User: I'm looking at a nanobody posed against a flavodoxin-like domain-containing protein from a Bacillota bacterium. Both chains are numbered sequentially.
Target sequence: MSCGVVYFSRDNNTKAGAEYLASVKYAVLVRLVEEKPCSFLGGVWKALFRKASRLTGRPWEEVRDCEELYLLTPVWAGSSTPAMNAFLQKADFTGKLVTIITFQADPNLSGSSKTHAQIKAAVEQKGGRVAAAYACHGGGLGVFAGKDYIEEQIMRILQQANNTD
Starting nanobody: QVQLVESGGGLVQAGASLRLSCAASGSLLKSSDYLMGWYRQAPGKQRELVAAIYSADDSSNYADSVKGRFTISRDRAKNMVYLQMNSLKPEDTAVYYCNFQGYIKGRRWTSWGQGTQVTVSS

Structure prediction before any mutation:
Amino acid sequence: MSCGVVYFSRDNNTKAGAEYLASVKYAVLVRLVEEKPCSFLGGVWKALFRKASRLTGRPWEEVRDCEELYLLTPVWAGSSTPAMNAFLQKADFTGKLVTIITFQADPNLSGSSKTHAQIKAAVEQKGGRVAAAYACHGGGLGVFAGKDYIEEQIMRILQQANNTD
Amino acid sequence: QVQLVESGGGLVQAGASLRLSCAASGSLLKSSDYLMGWYRQAPGKQRELVAAIYSADDSSNYADSVKGRFTISRDRAKNMVYLQMNSLKPEDTAVYYCNFQGYIKGRRWTSWGQGTQVTVSS
């Protein structure tokens, strides 16, 4: 397996995108699961200060042999999520080409550029290269936008990647 | 549903201390899961987070620019939040706003105070 999809999701928007992407890319699908789930506001609290949560298992080992990674996360408080921060702190990205995909409730996708820069810096600091970063819309707070809507956005991303070559 | 009233601002010289107070009232304060904090806005700049406290465990966090100089605290019984500002610098000059953020029954609730001016002269 040379492709992996690593994601965190709370309201199923990111999950739907990750599952579809993994099916199309024939990727290993890795869900980030926090050891101690917290309230939504507890998660926003940590994200506001760029904290990391503790994860179950060793998700960085599940994608160790992947040459291509897709990292999928919601945007919280204009930042990455605590679960994704924990993965970024532990993973070694040496020899990996990374694509970043974020999901947010704001249809104008405000704050995505800051989040993309944060994740890109962390990946590069750990030896990886970032091929691209994309932002998706994922419905309101706690609201699932629908499978077809999310999958359409992933399809457009994959078409864009092919066309920029 | 949360009303916030700030006080304690003023004009001080560099190196001085001030204590800001925020009186909170309203039914959402009965929740055990909310954030309260202080933001500030200098002329021509965006409002920025200074310090916050999480109601569930009273943990606190600070912007890097104020760490070691400012302390946020609260009095649960009086629904008061305080910002102790020591070693004030001219760069701390701003309007300081108290903020409430709650997530209750799937809804996000946000309240702001009117602001209190802090001016630090050199």
């Amino acid at each position: 397996m040379s492709c992996g999809v690593v994601y965190f999701s709370r309201d199923n928007n990111t999950k739907a995108g990750a599952e579809y992407l993994a099916s199309v890319k024939y990727a290993v699908l890795v869900r980030l699961v926090e050891e101690k789930p917290c309230s939504f506001l507890g998660g926003v609290w940590k994200a506001l200060f760029r904290k990391a949560s503790r994860l179950t298992g060793r998700p960085w080992e599940e994608v160790r042999d992947c040459e291509e990674l897709y990292l999928l996360t919601p945007v919280w408080a204009g930042s990455s999520t605590p679960a994704m921060n924990a993965f970024l702190q532990k993973a070694d990205f040496t020899g990996k080409l990374v694509t970043i995909i974020t999901f947010q409730a704001d249809p104008n996708l405000s704050g995505s550029s800051k989040t993309h820069a944060q994740i890109k810096a962390a990946v590069e600091q750990k030896g990886g290269r970032v091929a691209a970063a994309y932002a998706c819309h994922g419905g309101g707070l706690g609201v699932f936008a629908g499978k077809d809507y999310i999958e359409e956005q992933i399809m457009r991303i994959l078409q864009q990647a092919n066309n920029t070559d | 549903q949360v009303q916030l009233v700030e006080s304690g601002g003023g004009l001080v010289q560099a190196g001085a201390s001030l204590r800001l107070s925020c009186a909170a009232s309203g039914s959402l304060l009965k929740s055990s899961d909310y954030l309260m904090g202080w933001y500030r806005q200098a002329p021509g700049k965006q409002r920025e987070l200074v310090a916050a406290i999480y109601s569930a465990d009273d943990s606190s966090n600070y912007a890097d620019s104020v760490k070691g100089r400012f302390t946020i605290s609260r009095d649960r019984a009086k629904n008061m939040v305080y910002l102790q500002m020591n070693s004030l610098k001219p760069e701390d000059t701003a309007v300081y706003y108290c903020n409430f953020q709650g997530y209750i029954k799937g809804r996000r609730w946000t309240s702001w105070g009117q602001g209190t001016q802090v001016t630090v002269s050199s």
How does the starting design sit?

Advisor: It covers a mostly greasy helical patch on the target: F40, L41, W45, L48 and F49, with G42 among them and S39 and L141 on nearby loops. From CDR1, the binder's D33 hydrogen-bonds to S39 and touches L41, while L35 lies against L41 and W45. L49, in the framework, meets L48 and F49. CDR2 brings A52 and N61 onto W45 and F49, S59 with a hydrogen bond to W45, and Y54, which rests on G42 and W45 and hydrogen-bonds to S39 and the backbone of G42. In CDR3, Y103 covers F40, L41 and L141. Everything said here about structure and binding is computed; none of it has been measured in a laboratory. Each design edits the incumbent, the best design so far, and replaces it only if it is predicted to do better.

User: Start with CDR1. What does D33->H do?

Advisor: D33 gives the hydrogen bond to S39 and a contact with L41. Swapping it for histidine is computed to be unfavorable, and the starting design remains the incumbent. The model finds no reliable placement for H33. A likely reason is the loss of the acidic group that pairs with S39.

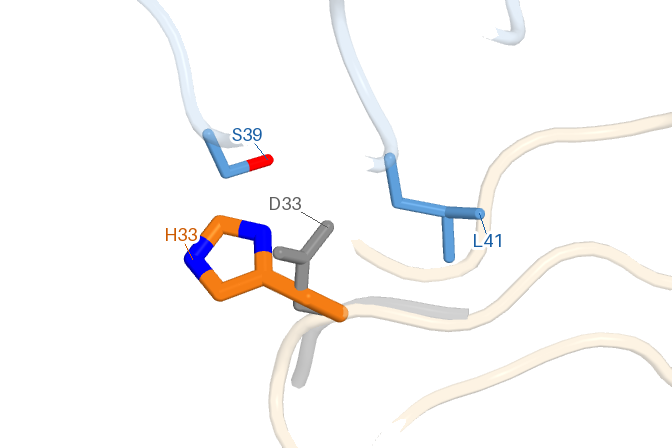
D33->H laid onto the earlier design's pose, with the old side chain gray, the new one orange, and target residues S39 and L41 blue. In every panel, a dashed line is a polar contact in that particular model; the text follows the consensus of the predictions, so the two can differ.

User: Now L35->T/S60->W, one edit in CDR1 and one in CDR2?

Advisor: L35 covers L41 and W45; S60 only grazes W45. The pair brings a predicted loss, so neither edit is kept. Neither new side chain is placed with confidence. Threonine is smaller and more polar than leucine, which probably suits L41 and W45 less well, but the bulky W60 could equally be to blame.

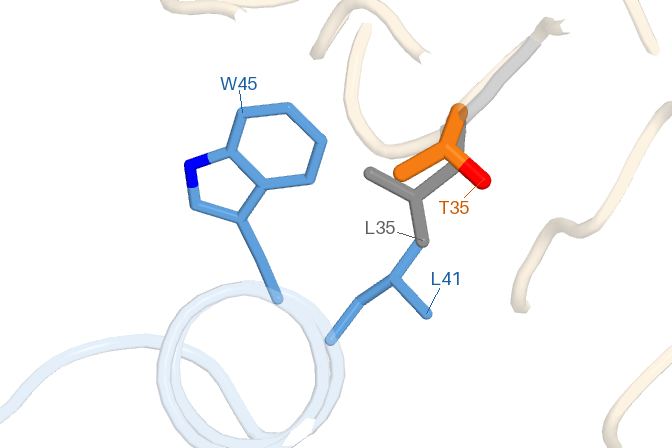
L35->T laid onto the earlier design's pose, beside target residues L41 and W45.

User: What about N61->R/Y103->K, which puts a positive charge in both CDR2 and CDR3?

Advisor: N61 sits against W45 and F49, and Y103 against F40, L41 and L141. Together the edits are predicted to be harmful, and the incumbent stands. The predicted position of both new residues is too uncertain to read contacts from. Charged side chains probably fit poorly against such greasy neighbors, though the pair can't show which one matters more.

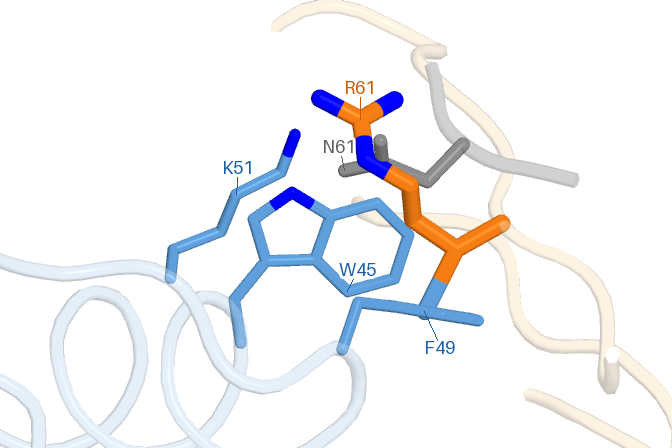
N61->R near target residues W45, F49 and K51.

User: And S59->W/N61->V, both in CDR2?

Advisor: S59 holds a hydrogen bond to W45, and N61 rests on W45 and F49. This design also shows a predicted loss and is dropped. No trustworthy pose emerges for W59 or V61. Tryptophan is far larger than serine, so crowding is a plausible cause, but N61->V may contribute.

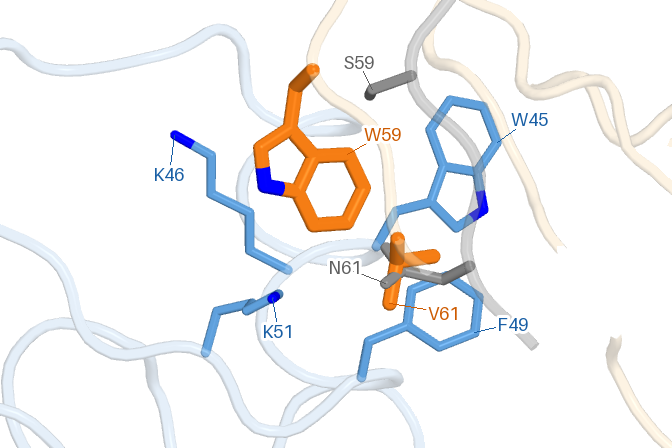
S59->W and N61->V near target residues W45, K46, F49 and K51.

User: Back to CDR1, with a single edit: L35->I?

Advisor: L35 lies on L41 and W45. Changing it to isoleucine is computed to be favorable, by a large margin, and the result becomes the incumbent. I35 touches the same two residues. The side chain stays greasy and the same size, changing only where it branches, so the contacts don't explain why the gain is so big.

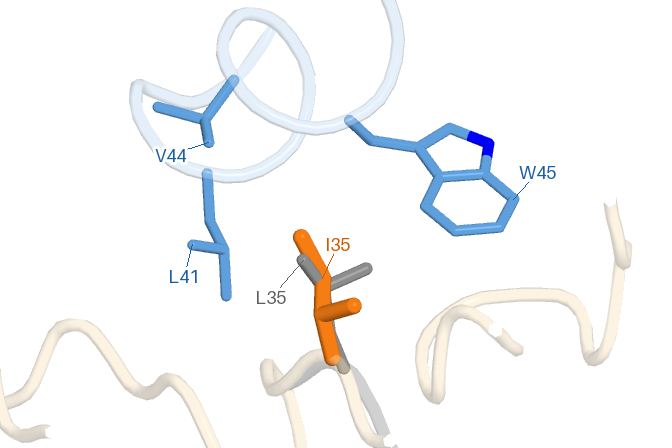
L35->I beside target residues L41, V44 and W45.

User: With I35 in place, how does S59->L/N61->T fare?

Advisor: S59 still hydrogen-bonds to W45, and N61 still covers W45 and F49. The outcome is a large predicted loss, and both edits are discarded. The model can't settle L59 or T61. Leucine has no polar group to replace serine's hydrogen bond, which may be part of the trouble; the share due to N61->T is unknown.

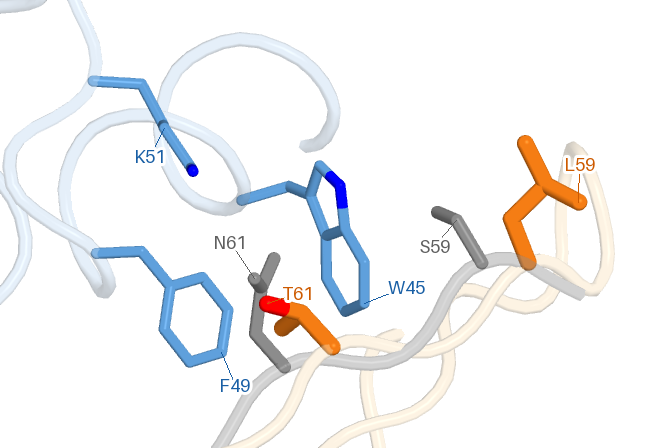
S59->L and N61->T near target residues W45, F49 and K51.

User: Next, I35->W/Y54->M, in CDR1 and CDR2?

Advisor: I35 sits on L41 and W45. Y54 reaches L41, G42 and W45, with hydrogen bonds to S39 and the backbone of G42. The combination is predicted to be very harmful, so the incumbent keeps both residues. Neither replacement has a dependable position. Methionine can't make tyrosine's hydroxyl hydrogen bonds, and tryptophan is much bulkier than isoleucine; either could account for the drop.

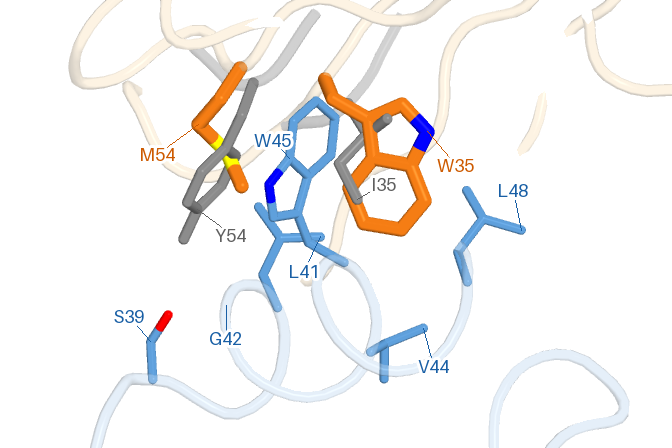
I35->W and Y54->M around target residues S39, L41, G42, V44, W45 and L48.

User: Over to CDR3: Q101->I/I104->V?

Advisor: Q101 makes only slight contact with L41 and V44, and I104 has no lasting contact with the target. The pair gives a clear predicted gain and is carried forward. I101 still just brushes L41, and V104 touches nothing on the target, but the unchanged I35 now also reaches V44. Trading a polar side chain for a greasy one near L41 and V44 may help; the edits aren't separated, so the credit is shared.

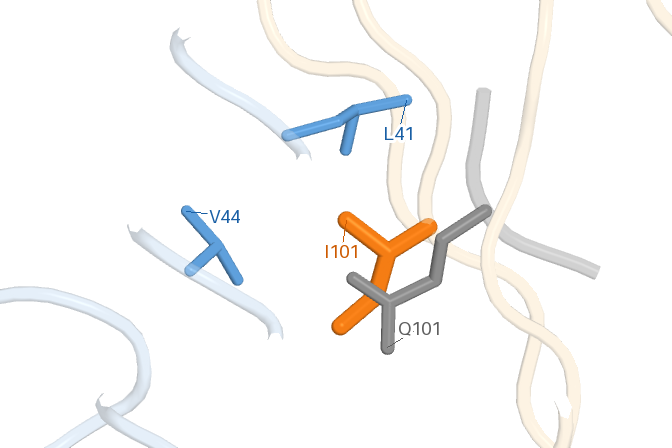
Q101->I near target residues L41 and V44.

User: Then S32->G/T110->E, at two positions away from the contacts?

Advisor: Neither S32 in CDR1 nor T110 in CDR3 holds a steady contact with the target. The design comes out level with the incumbent, which stays as it is. G32 and E110 don't make contact either, which fits the lack of any predicted effect.

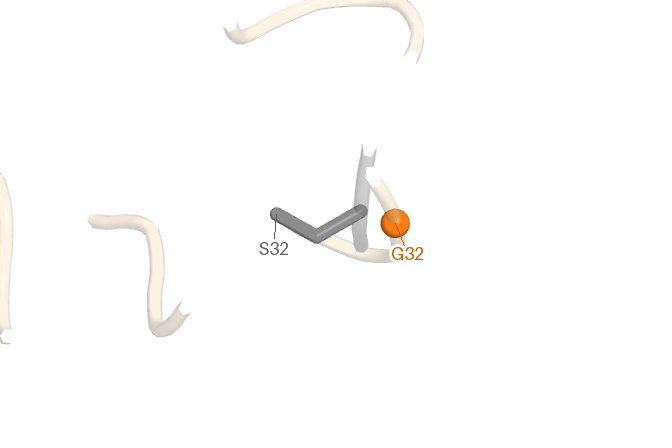
S32->G, with no target residue close enough to be drawn.

User: What if both greasy contact points become different aromatics, I35->Y/Y103->F?

Advisor: I35 now covers L41, V44, W45 and L48, while Y103 lies on F40 and L41. The verdict is a severe predicted loss, and the incumbent is unchanged. Here the binder moves to another site: Y35 contacts T94 and G95 and hydrogen-bonds to the backbone of G127, while F103 meets G95, K96, L97 and R129. The larger, more polar Y35 may not suit the original greasy patch, but the contacts can't say which edit drives the move.

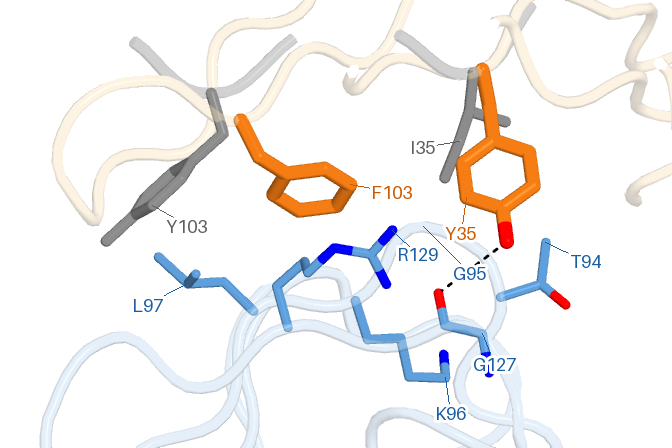
I35->Y and Y103->F in the new pose, with the old binder laid over it and target residues T94, G95, K96, L97, G127 and R129.

User: And N61->L/Y103->I, which makes both positions aliphatic?

Advisor: N61 rests on W45 and F49, Y103 on F40 and L41. This one is computed to be strongly unfavorable and goes no further. L61 and I103 both lack a credible placement. L61 gives up asparagine's polar amide, a possible cause, though the two edits aren't told apart.

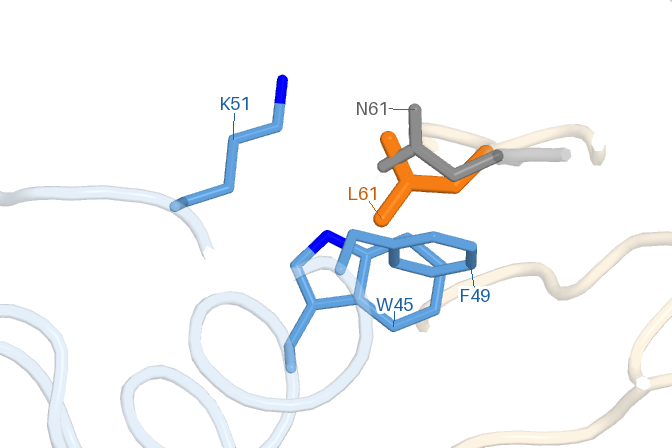
N61->L near target residues W45, F49 and K51.

User: How about I35->T/Y103->E?

Advisor: I35 spans L41, V44, W45 and L48, and Y103 covers F40 and L41. Binding is predicted to weaken greatly, so both original residues stay. The model is unsure where T35 and E103 go. A smaller, more polar residue and a negative charge both look like poor partners for this greasy surface.

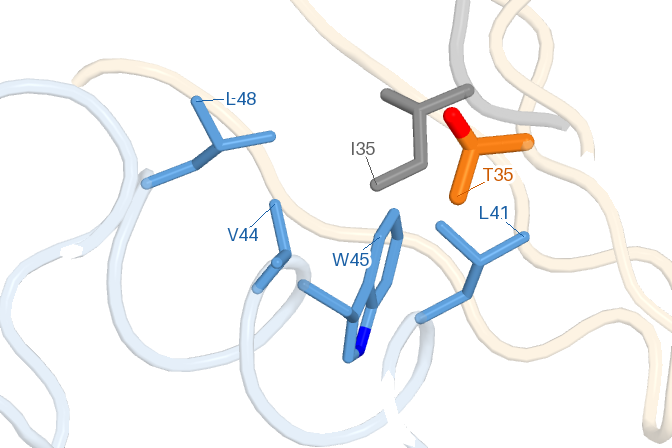
I35->T near target residues L41, V44, W45 and L48.

User: Does S32->G/W109->Y change anything?

Advisor: S32, in CDR1, and W109, in CDR3, have no steady contact with the target. The pair is predicted to be harmless, with no real change, and the incumbent carries on without it. G32 and Y109 stay clear of the target too, so a flat result is unsurprising.

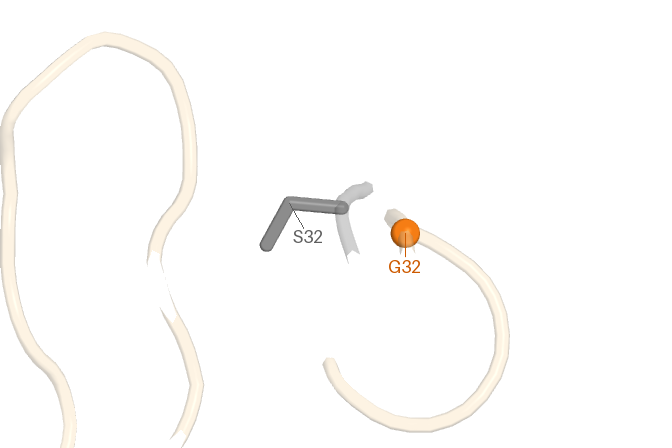
S32->G, again with no target residue near enough to be drawn.

User: Further along CDR3, R108->L/T110->R?

Advisor: R108 lies against L141, and T110 touches nothing steadily. The two together bring a predicted gain, and both join the incumbent. Yet L108 has only a light contact with F40, and R110 a light one with A77. Contacts this thin don't explain the improvement, and the edits aren't tested apart.

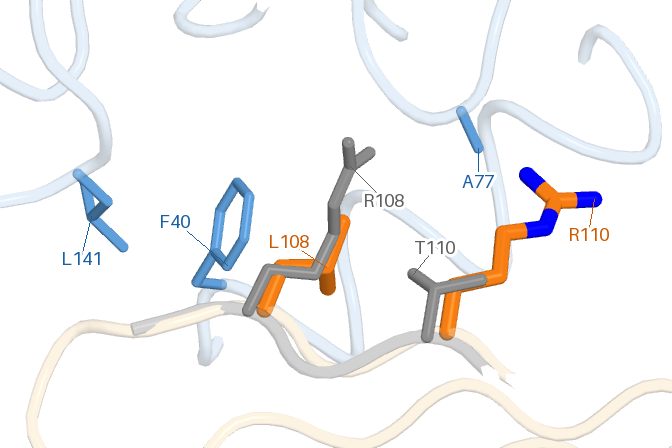
R108->L and T110->R near target residues F40, A77 and L141.

User: Now D33->E, which keeps the acid but lengthens it?

Advisor: In the current incumbent, D33 merely skims L41. Glutamate is computed to be neither better nor worse, so D33 stays. E33 does hydrogen-bond to S39 and rest on L41, but those extra contacts bring no predicted benefit. The negative charge is kept, which may be why nothing is lost.

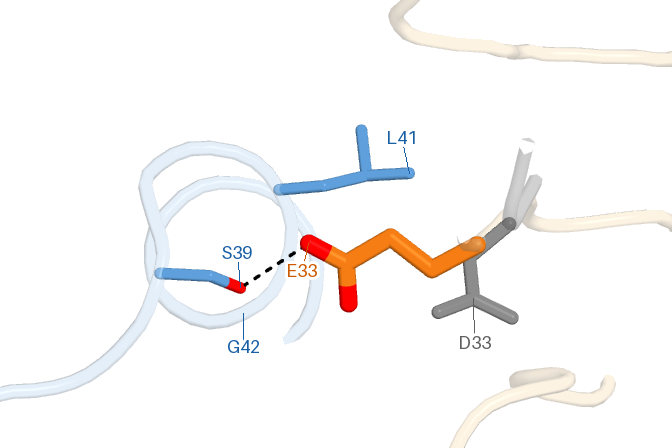
D33->E near target residues S39, L41 and G42.

User: And S60->A in CDR2?

Advisor: S60 is at the edge of the interface, just reaching W45. The edit makes no appreciable difference in the prediction, and the incumbent keeps serine. A60 has the same faint contact with W45, so the hydroxyl probably does little here.

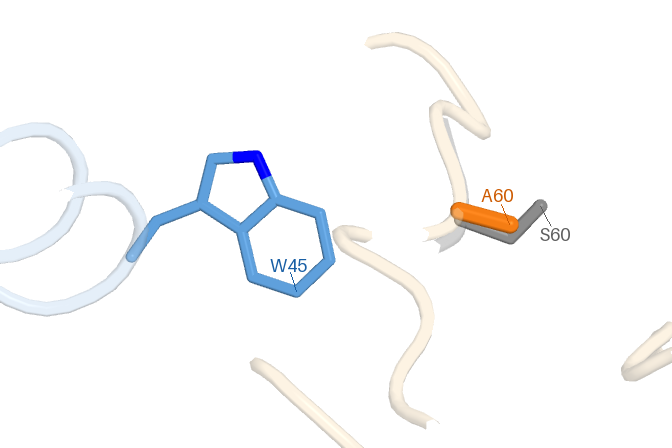
S60->A beside target residue W45.

User: Last, Y103->L by itself?

Advisor: Y103 covers F40 and L41. Leucine is predicted to be harmless, about level with tyrosine, and Y103 is retained. L103 still covers F40, and the neighboring L108 now settles on F40 as well. Greasy contact seems to be enough here without an aromatic ring.

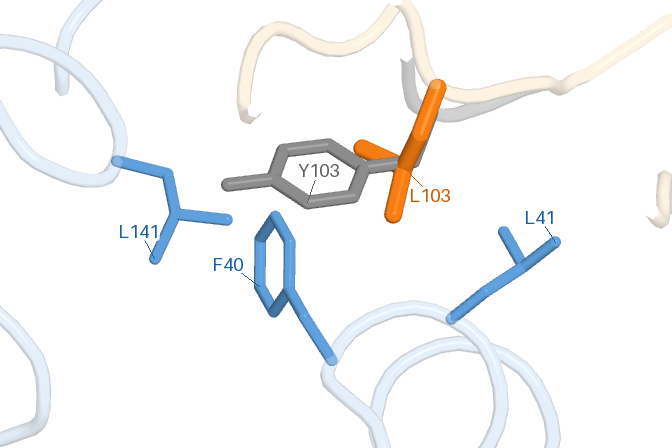
Y103->L near target residues F40, L41 and L141.

User: So which design finishes on top?

Advisor: The one carrying L35->I, Q101->I/I104->V and R108->L/T110->R. It is predicted to be far better than the starting design, though its modelled interface earns only moderate confidence.
Final nanobody: QVQLVESGGGLVQAGASLRLSCAASGSLLKSSDYIMGWYRQAPGKQRELVAAIYSADDSSNYADSVKGRFTISRDRAKNMVYLQMNSLKPEDTAVYYCNFIGYVKGRLWRSWGQGTQVTVSS

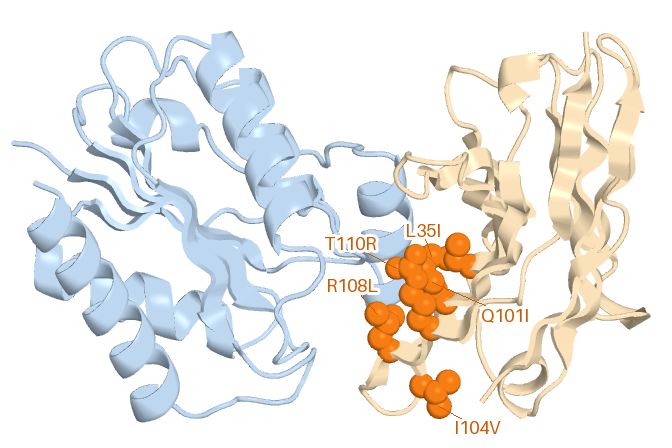
The whole final complex, with the target pale blue, the binder pale orange, and the side chains that differ from the start shown as orange spheres.

User: What does this target want from a binder?

Advisor: The predictions favor greasy side chains on the helical patch from F40 to F49, with a few polar groups at its edges.

Position 35 matters most clearly. Isoleucine beats leucine in a direct comparison and covers L41, V44, W45 and L48. Threonine, tryptophan and tyrosine all appear in losing designs, though always beside another edit, so avoiding them is sensible rather than proven.

At 103, tyrosine and leucine are predicted to be equivalent over F40. Lysine and glutamate occur only in losing pairs, so charge there looks risky.

In CDR2, keep N61, S59 and Y54. Every design that changes N61 is predicted to lose, whether to arginine, valine, threonine or leucine, but never with N61 changed alone. S59 offers W45 a hydrogen bond, and both larger, greasy replacements fail alongside N61 edits. Y54 combines contact with L41, G42 and W45 and a hydrogen bond to the backbone of G42; its one replacement, methionine, is also tested only in a pair. A52 and L49 touch the patch as well, but no edit tests them.

At 33, keep an acid: aspartate and glutamate come out level, while histidine is predicted to be worse. Positions 32, 60 and 109 tolerate the small changes tried.

Finally, CDR3 edits at the rim can pay off. Q101->I/I104->V and R108->L/T110->R are each predicted to help as pairs, but which member of each pair matters remains open.